Reshaping a small helical binder for dUTPase

The binder covered a stretch of dUTPase where helices displayed aromatic and aliphatic side chains among charged ones, bordered by loops with exposed backbone groups. Every structure and binding effect described here came from calculation, not experiment, and may be mistaken.

Target sequence: MTIEQMYEMQKELDAKIIKEKGLEGQDLLPNTVLALQVEIGELANEWRGFKHWSNDREPRTKAPITAWGEPYRNPLLEEYVDCLHFFLSLARQIELPVDDLYAPGPDEMVKGSTTYVFTEILHHVGGVSLQKDTYYRKTALRLGLWIFYSLGEHRLGFTFEQIAEAYAAKNAVNHERQANGY

Starting binder: MTKEEKFQKNLERAAKDVEKIFGKESAEEFKKLAEELKEGGVNIAPMKLLSLVLDPLQEKKEEKER

Predicted structure:
């Protein structure tokens, strides 16, 4: 599954939510930017490395689903995918070209500490809401997204296959929630 | 595509983004900065450089609009 296919899946989910909540014609961008910033914070909370006051600073990558311990889920990957959902929703709202969903190759977009990388993503995402210039918004979202990809690959250790599988699973859950009146 | 060709392609892309937001003068200054850093042995991707200079460029633009 490609990032473009995930984007199309996200457009379908967004359209369903908009219709079911009566949101047609509303500017959802400020809410979506804030929601993404919240989810980046939740991802940081599962990463845990910034919690210098704690002895428990390792990423949460393995949690039991049942009382038996197996199967396991990956909370860090789940939050990463939650962030990706909002990135793709923002891309839809500002009409980011499909080509901009693809990073410019294997060049690493991250420098400095992982803590700094989280802050950098939050900063660029904030610019999508706070700046008026359309080209600025598209550039900020694209930079935030590409840094977010590098975070996942180079700092969190995710493969694209892991992300794609988790995205599809979470998208199916989100569709189910809408069908059940969530 | 060679490393150098990829660098130049990404530099032109980043400079185009700078031009659309901040104008031609800023885009040329950005390209010059990227080339100077590379000549000085600083290995930085052009899109990463753009992410680092976006705020200074925006502050300069806002000062002109006041």
């Amino acid at each position: 599954m490609t990032i473009e296919q995930m984007y199309e899946m996200q457009k379908e989910l967004d359209a369903k939510i908009i219709k079911e909540k009566g949101l047609e014609g509303q500017d959802l961008l400020p809410n979506t930017v804030l929601a993404l910033q919240v989810e980046i914070g939740e991802l940081a909370n599962e990463w845990r490395g910034f919690k210098h006051w704690s002895n428990d600073r390792e990423p949460r990558t393995k949690a039991p689903i049942t009382a038996w311990g197996e199967p396991y889920r990956n909370p860090l990957l789940e939050e990463y995918v939650d962030c990706l959902h909002f990135f793709l929703s923002l891309a839809r709202q500002i009409e980011l070209p499909v080509d901009d969903l693809y990073a410019p190759g294997p060049d690493e977009m991250v420098k400095g500490s992982t803590t700094y990388v989280f802050t950098e993503i939050l900063h660029h995402v904030g610019g999508v809401s706070l700046q008026k210039d359309t080209y600025y918004r598209k550039t900020a979202l694209r930079l935030g997204l590409w840094i977010f990809y590098s975070l996942g690959e180079h700092r969190l250790g995710f493969t694209f296959e892991q992300i794609a599988e988790a995205y599809a699973a979470k998208n199916a859950v989100n569709h189910e929630r809408q069908a059940n009146g969530y | 595509m060679t490393k150098e060709e990829k660098f130049q392609k990404n530099l032109e892309r980043a400079a185009k983004d700078v031009e659309k937001i901040f104008g031609k003068e800023s885009a040329e200054e950005f390209k010059k900065l990227a080339e100077e850093l590379k000549e000085g042995g600083v290995n930085i991707a052009p899109m990463k450089l753009l992410s680092l200079v976006l705020d200074p460029l925006q502050e300069k633009k806002e000062e002109k609009e006041r």

The 66-residue binder met this surface with its first and third helices and a loop. Each step mutated the parent, the best design up to that point, and was compared with it. Residues numbered 99 and above belong to the target, and lower numbers to the binder.

The first step, R13Q, reduced predicted binding. Arg13, in the binder's first helix, had formed a salt bridge with the target's Asp100 and lain against Trp146, despite the like charge of Arg142 nearby. The shorter, neutral glutamine only grazed Arg142. The arginine's charge and reach apparently outweighed the repulsion, and it was kept.

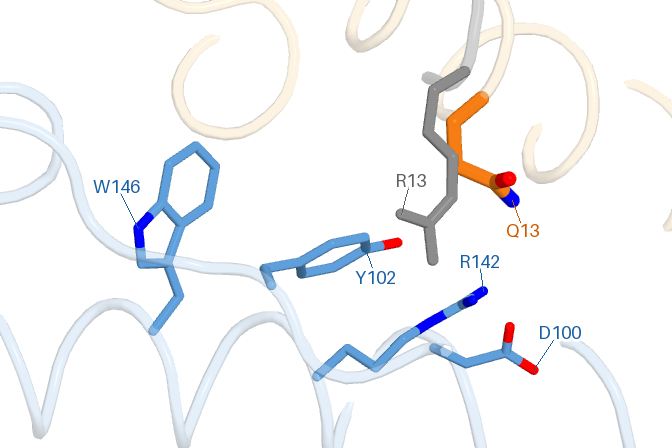
R13Q near Asp100, Arg142 and Trp146, with the old side chain in gray, the new one in orange and target residues in blue. Dashes in these pictures mark polar contacts in a single prediction; the text follows the consensus of the predictions, so the two can differ.

R13H, D55Q and Q58F together were predicted to bind far worse. Besides Arg13, they replaced two third-helix residues that made hydrogen bonds, Asp55 to the target's His123 and Gln58 to Gln131. The variant could not be placed reliably on the target, and the effects of the three mutations could not be separated.

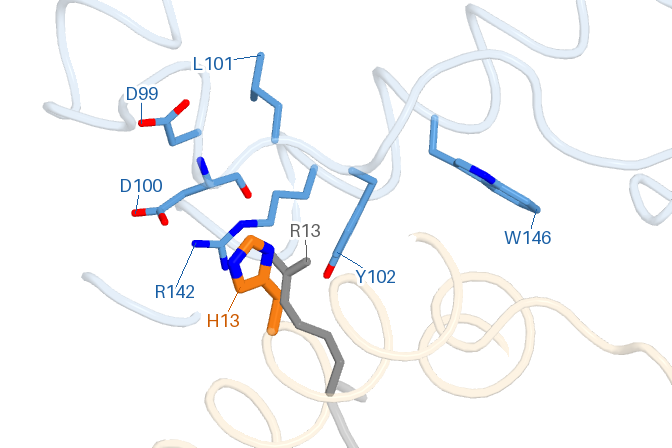
R13H beside the target's Asp100, Arg142 and Trp146.

With L50R, predicted affinity fell sharply and no dependable binding mode emerged. Leu50, in the third helix, had rested on the target's Leu143. Arginine probably suited this site poorly because it brought a charge to a hydrophobic contact, close to the positive Arg142.

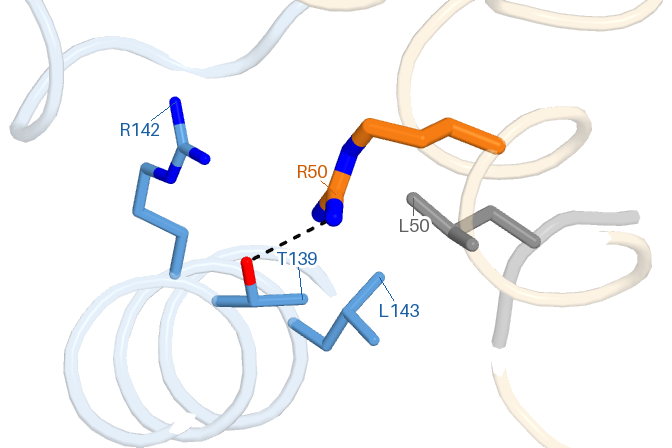
L50R with the target's Thr139, Arg142 and Leu143.

The combination of I21Q, K61H and E62Y was strongly disfavored by the calculation, which left the binder's position uncertain. Ile21, in the first helix, had nestled among the target's Tyr135, Tyr136 and Thr139. In the third helix, Lys61 had paired with Asp133, while Glu62 had no lasting partner. The loss of nonpolar packing, of the salt bridge, or of both could have been responsible.

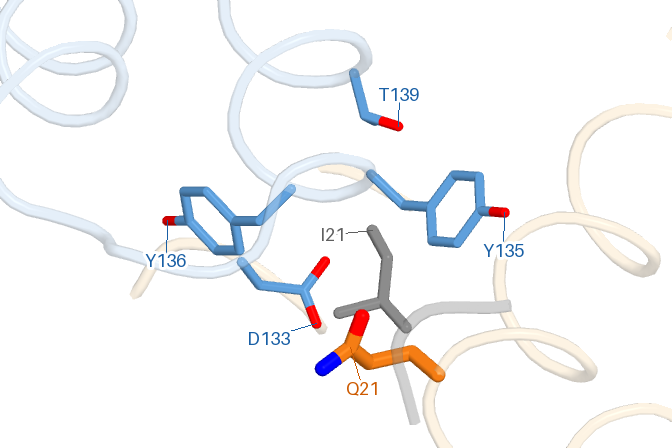
I21Q, laid onto the parent's pose, near the target's Tyr135, Tyr136 and Thr139.

Predicted binding was much weaker for F22M, S51Y and L52N, again without a reliable complex. Phe22 had leaned on the target's Tyr136, Ser51 had fitted against His124 and Leu143, and Leu52 had only skirted Tyr116 and Glu120. A tyrosine may have been too large for the serine's place, although it was never tested alone.

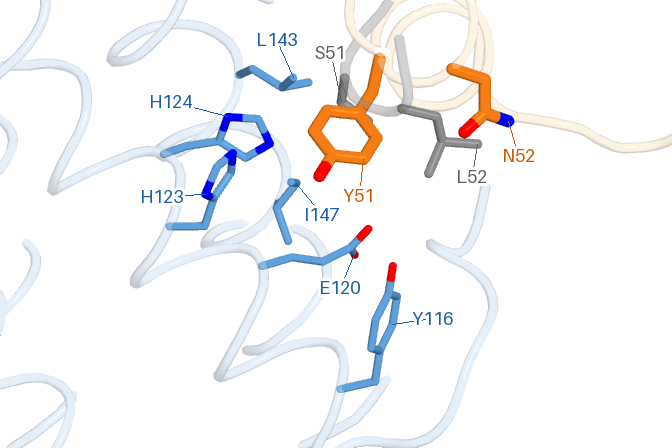
S51Y and L52N near the target's Tyr116, Glu120, His124 and Leu143.

M47F improved predicted binding. Met47, in the third helix, had touched the target's Met109 and Trp146. Phenylalanine kept the contact with Trp146 and exchanged Met109 for Pro104 and Leu143. A rigid, flat ring plausibly filled this hydrophobic patch better than a flexible chain, and the variant became the parent.

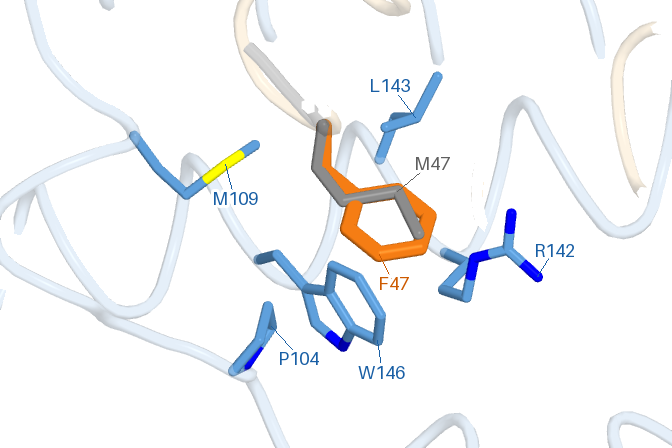
M47F among the target's Pro104, Met109, Leu143 and Trp146.

L54A was predicted to bind far worse than this new parent. Leu54 had extended from the third helix to the target's His124 and Tyr136, and with alanine there the model found no convincing arrangement. Alanine favors helices, so the likelier cause was that a methyl group could not reach those rings.

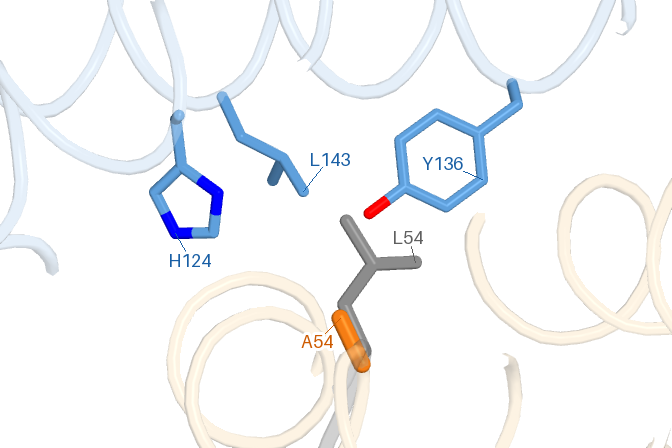
L54A, laid onto the parent's pose, with the target's His124, Tyr136 and Leu143.

F22L lowered predicted affinity greatly. The binder's Phe22 had lain against the target's Tyr136, whereas leucine made no persistent contact, and a new hydrogen bond from Ser51 to Glu120 did not compensate. Hydrophobicity alone seemed insufficient here, perhaps because the contact depended on the ring's size and shape.

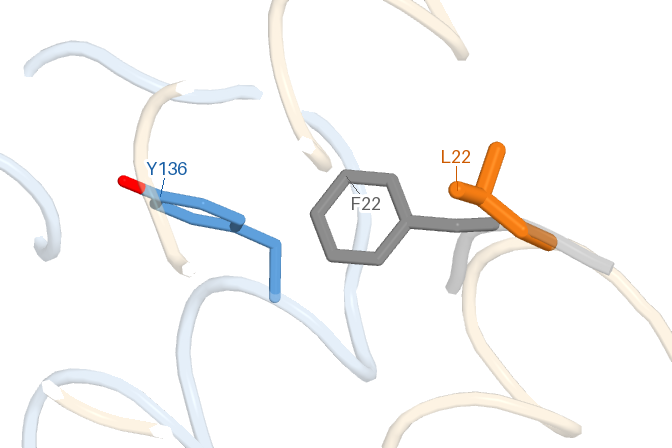
F22L next to the target's Tyr136.

For K48I, predicted binding was severely reduced and the complex was poorly defined. Lys48, in the third helix, had formed a salt bridge with the target's Glu120, hydrogen-bonded to the backbone of Met109, and packed along Met109 and Lys111. Isoleucine, short and branched, offered neither the reach nor a polar tip, which probably explained the loss.

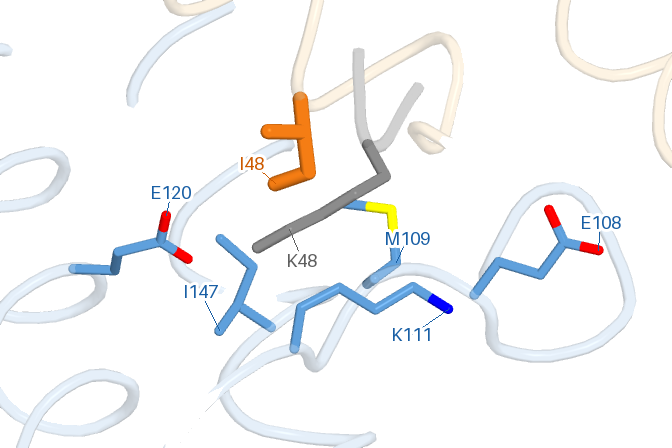
K48I near the target's Met109, Lys111 and Glu120.

N10S was also strongly disfavored by the calculation. Asn10, in the first helix, only brushed the target's Pro104, and serine did the same. The contacts did not explain so large an effect.

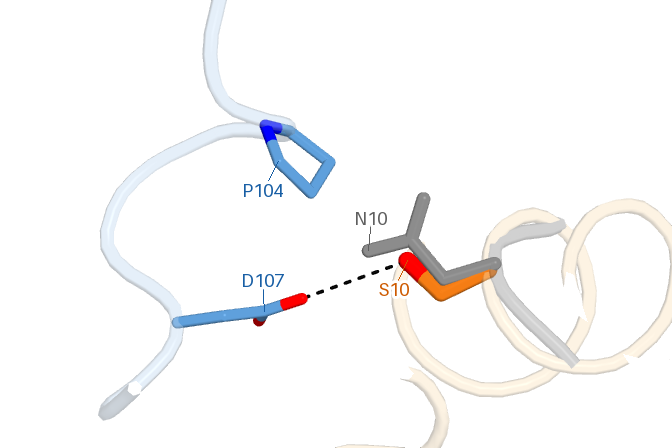
N10S with the target's Pro104 and Asp107.

D17E, K20Y and L52Y gave much weaker predicted binding. In the first helix, Glu17 preserved the aspartate's salt bridge to the target's Arg142, touched Tyr135 and hydrogen-bonded to Thr139, while Tyr20 lay on Tyr135 as the lysine had. Tyr52 stayed marginal. Elsewhere, the binder's Phe22 left Tyr136 and Gln58 lost its bond to Gln131, suggesting that the larger side chains made local gains at the expense of the overall fit.

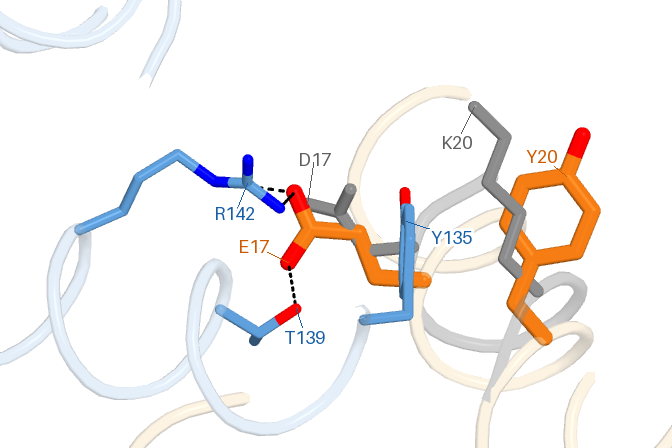
D17E and K20Y facing the target's Tyr135, Thr139 and Arg142.

With K48Y, predicted affinity rose. The lysine's salt bridge to the target's Glu120 gave way to a hydrogen bond, and the backbone bond moved from Met109 to Lys111. The tyrosine also packed against Val110, Lys111, Glu120 and Trp146. The binder's Asn43 gained a backbone hydrogen bond to Lys111, though Gln58 lost its bond to Gln131. Unlike isoleucine, tyrosine retained length and a polar tip, and its ring seemed to add useful surface. The mutation was carried forward with M47F.

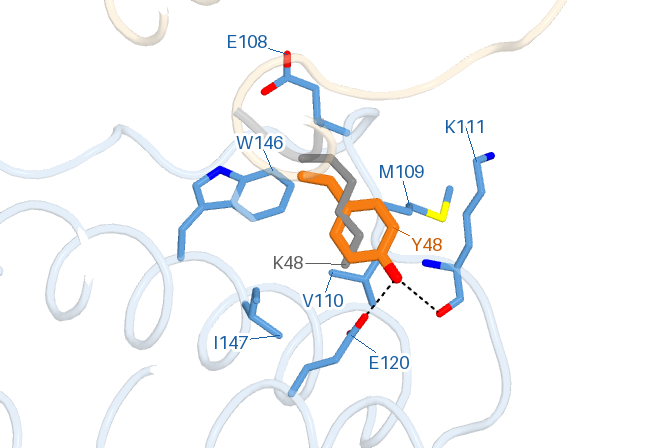
K48Y among the target's Val110, Lys111, Glu120 and Trp146.

I21V, Y48V and L50V were together predicted to bind far worse, with no trustworthy placement. All three shortened side chains that had packed against the target, at Tyr135 and Tyr136, at Glu120 and Trp146, and at Leu143 respectively. Valine also could not supply the tyrosine's hydrogen bonds, but no single mutation could be blamed.

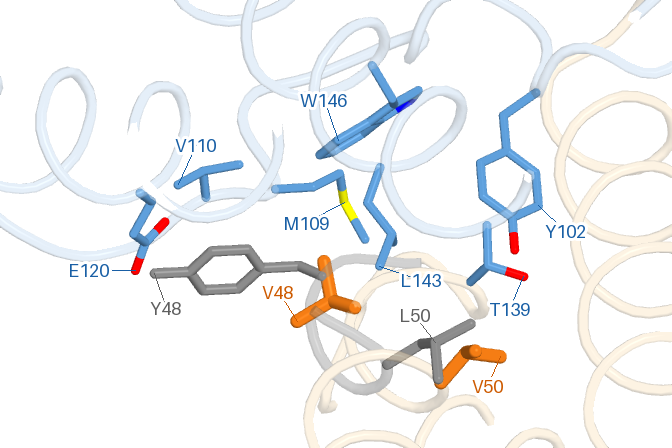
Y48V and L50V near the target's Glu120, Leu143 and Trp146.

F47Q, Y48K and D55S reduced predicted binding substantially. In this parent, Phe47 lay against the target's Tyr102 and Trp146, and glutamine kept those neighbors with a smaller, polar surface. Lys48 regained the Glu120 salt bridge but lacked the tyrosine's contacts with Val110 and Lys111. Ser55 lost the aspartate's hydrogen bond to His123. The result was consistent with the earlier preference for rings at 47 and 48, without isolating either.

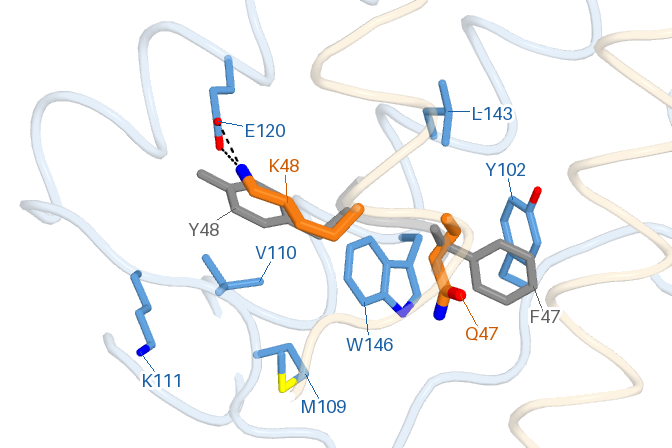
F47Q and Y48K with the target's Tyr102, Lys111, Glu120 and Trp146.

The calculation heavily disfavored N10Y, K20R and A45T and gave no secure model of the complex. Asn10 had by then acquired a hydrogen bond to the target's Glu108, Lys20 lay on Tyr135, and Ala45, in the binder's loop, sat against Glu108 and Trp146. Each replacement was bulkier, so crowding was one possible cause.

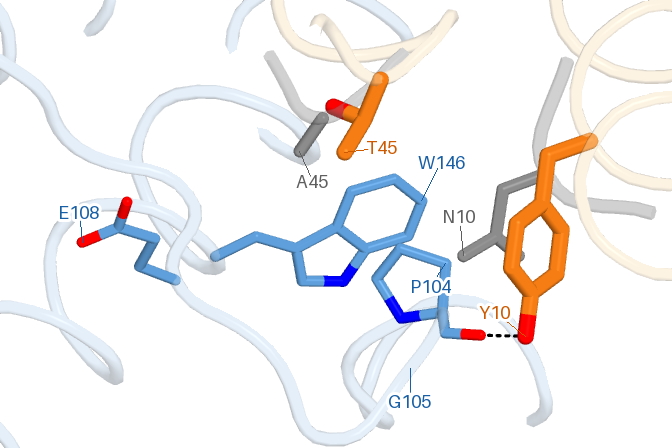
N10Y and A45T near the target's Pro104, Glu108 and Trp146.

A45S alone was predicted to bind worse. Alanine had fitted against the target's Glu108 and Trp146, while serine made only glancing contact with Glu108 and Met109. The binder's Phe47 and Tyr48 picked up some packing, but Arg13 and Asp17 lost hydrogen bonds to the Asp100 backbone and Tyr102. In this setting, the small change seemed to unsettle the first helix.

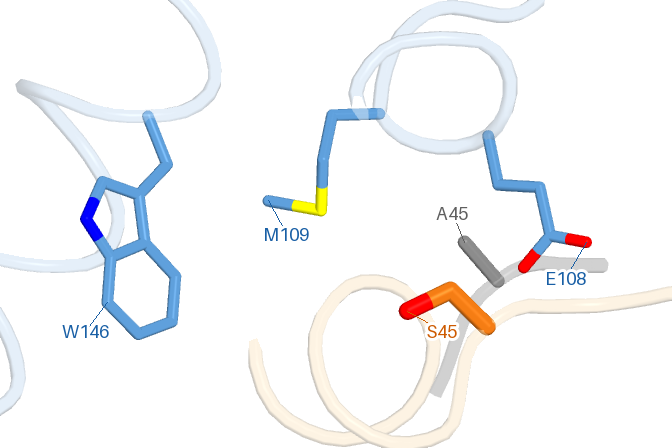
A45S beside the target's Glu108, Met109 and Trp146.

When N10D, A45S and P56A were made together, predicted binding was stronger. Ser45 now packed against the target's Met109 and Trp146. Asp10 gave up the asparagine's bond to Glu108, and neither proline nor alanine at 56 had a steady partner. The binder's Lys6 gained a hydrogen bond to the Ala103 backbone and contact with Gly105, and Arg13 settled against Asp100, although Asn43 lost its bond to Lys111. Removing a proline may have steadied the third helix, or Asp10 may have repositioned the first. Since A45S alone had been disfavored, the gain appeared to require one or both companions. All three entered the parent.

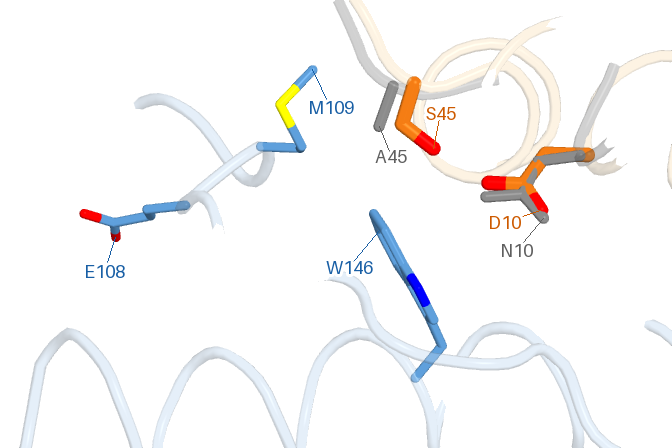
A45S and N10D with the target's Glu108, Met109 and Trp146.

K6E, F22N and F47W caused a large fall in predicted affinity. Glu6 lost the lysine's contacts with the target's Ala103 and Gly105, and Asn22 no longer reached Tyr136. Trp47 spread over Pro104, Met109, Leu143 and Trp146 but left Tyr102, and Arg13 lost packing against Asp100 and Tyr102. The tryptophan's own effect remained unknown amid these losses.

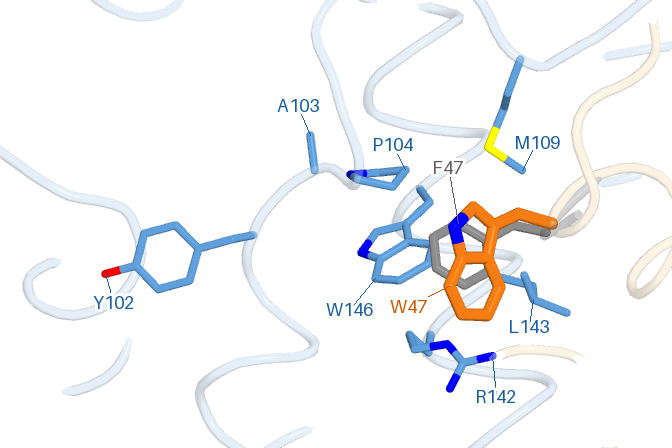
F47W among the target's Tyr102, Pro104, Met109, Leu143 and Trp146.

The best design overall carried N10D, A45S, M47F, K48Y and P56A. It was predicted to bind far better than the starting binder, and its interface was modelled with confidence.

Final binder: MTKEEKFQKDLERAAKDVEKIFGKESAEEFKKLAEELKEGGVNISPFYLLSLVLDALQEKKEEKER

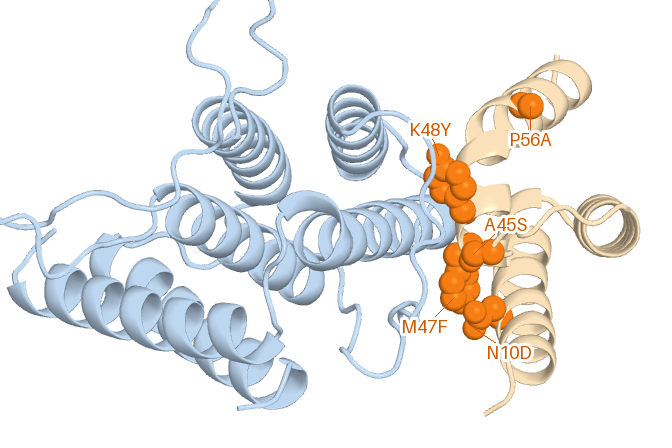
The whole final complex, with the target in pale blue, the binder in pale orange and side chains that differ from the start as orange spheres.

Overall, the predictions favored two aromatic binder residues beside the target's Trp146: phenylalanine at 47, and at 48 a tyrosine whose polar tip could also engage Glu120 and the loop backbone. They favored substantial hydrophobic side chains along the target's helical face, with Leu50 on Leu143 and Phe22 and Leu54 on Tyr136. Arg13, paired with Asp100, was preferred to a neutral glutamine.

The favored design also kept Ile21 among the target's tyrosines, a small Ser51 by His124, and polar links from Lys6 to the Ala103 backbone, Asp17 to Arg142, Asp55 to His123 and Lys61 to Asp133. These positions were changed only in combinations, so their individual importance was less certain. Serine at 45 was favored only alongside Asp10 and Ala56. The calculations argued against a positive charge at 50, smaller side chains at 22 and 54, a short branched residue at 48 and, for unclear reasons, serine at 10.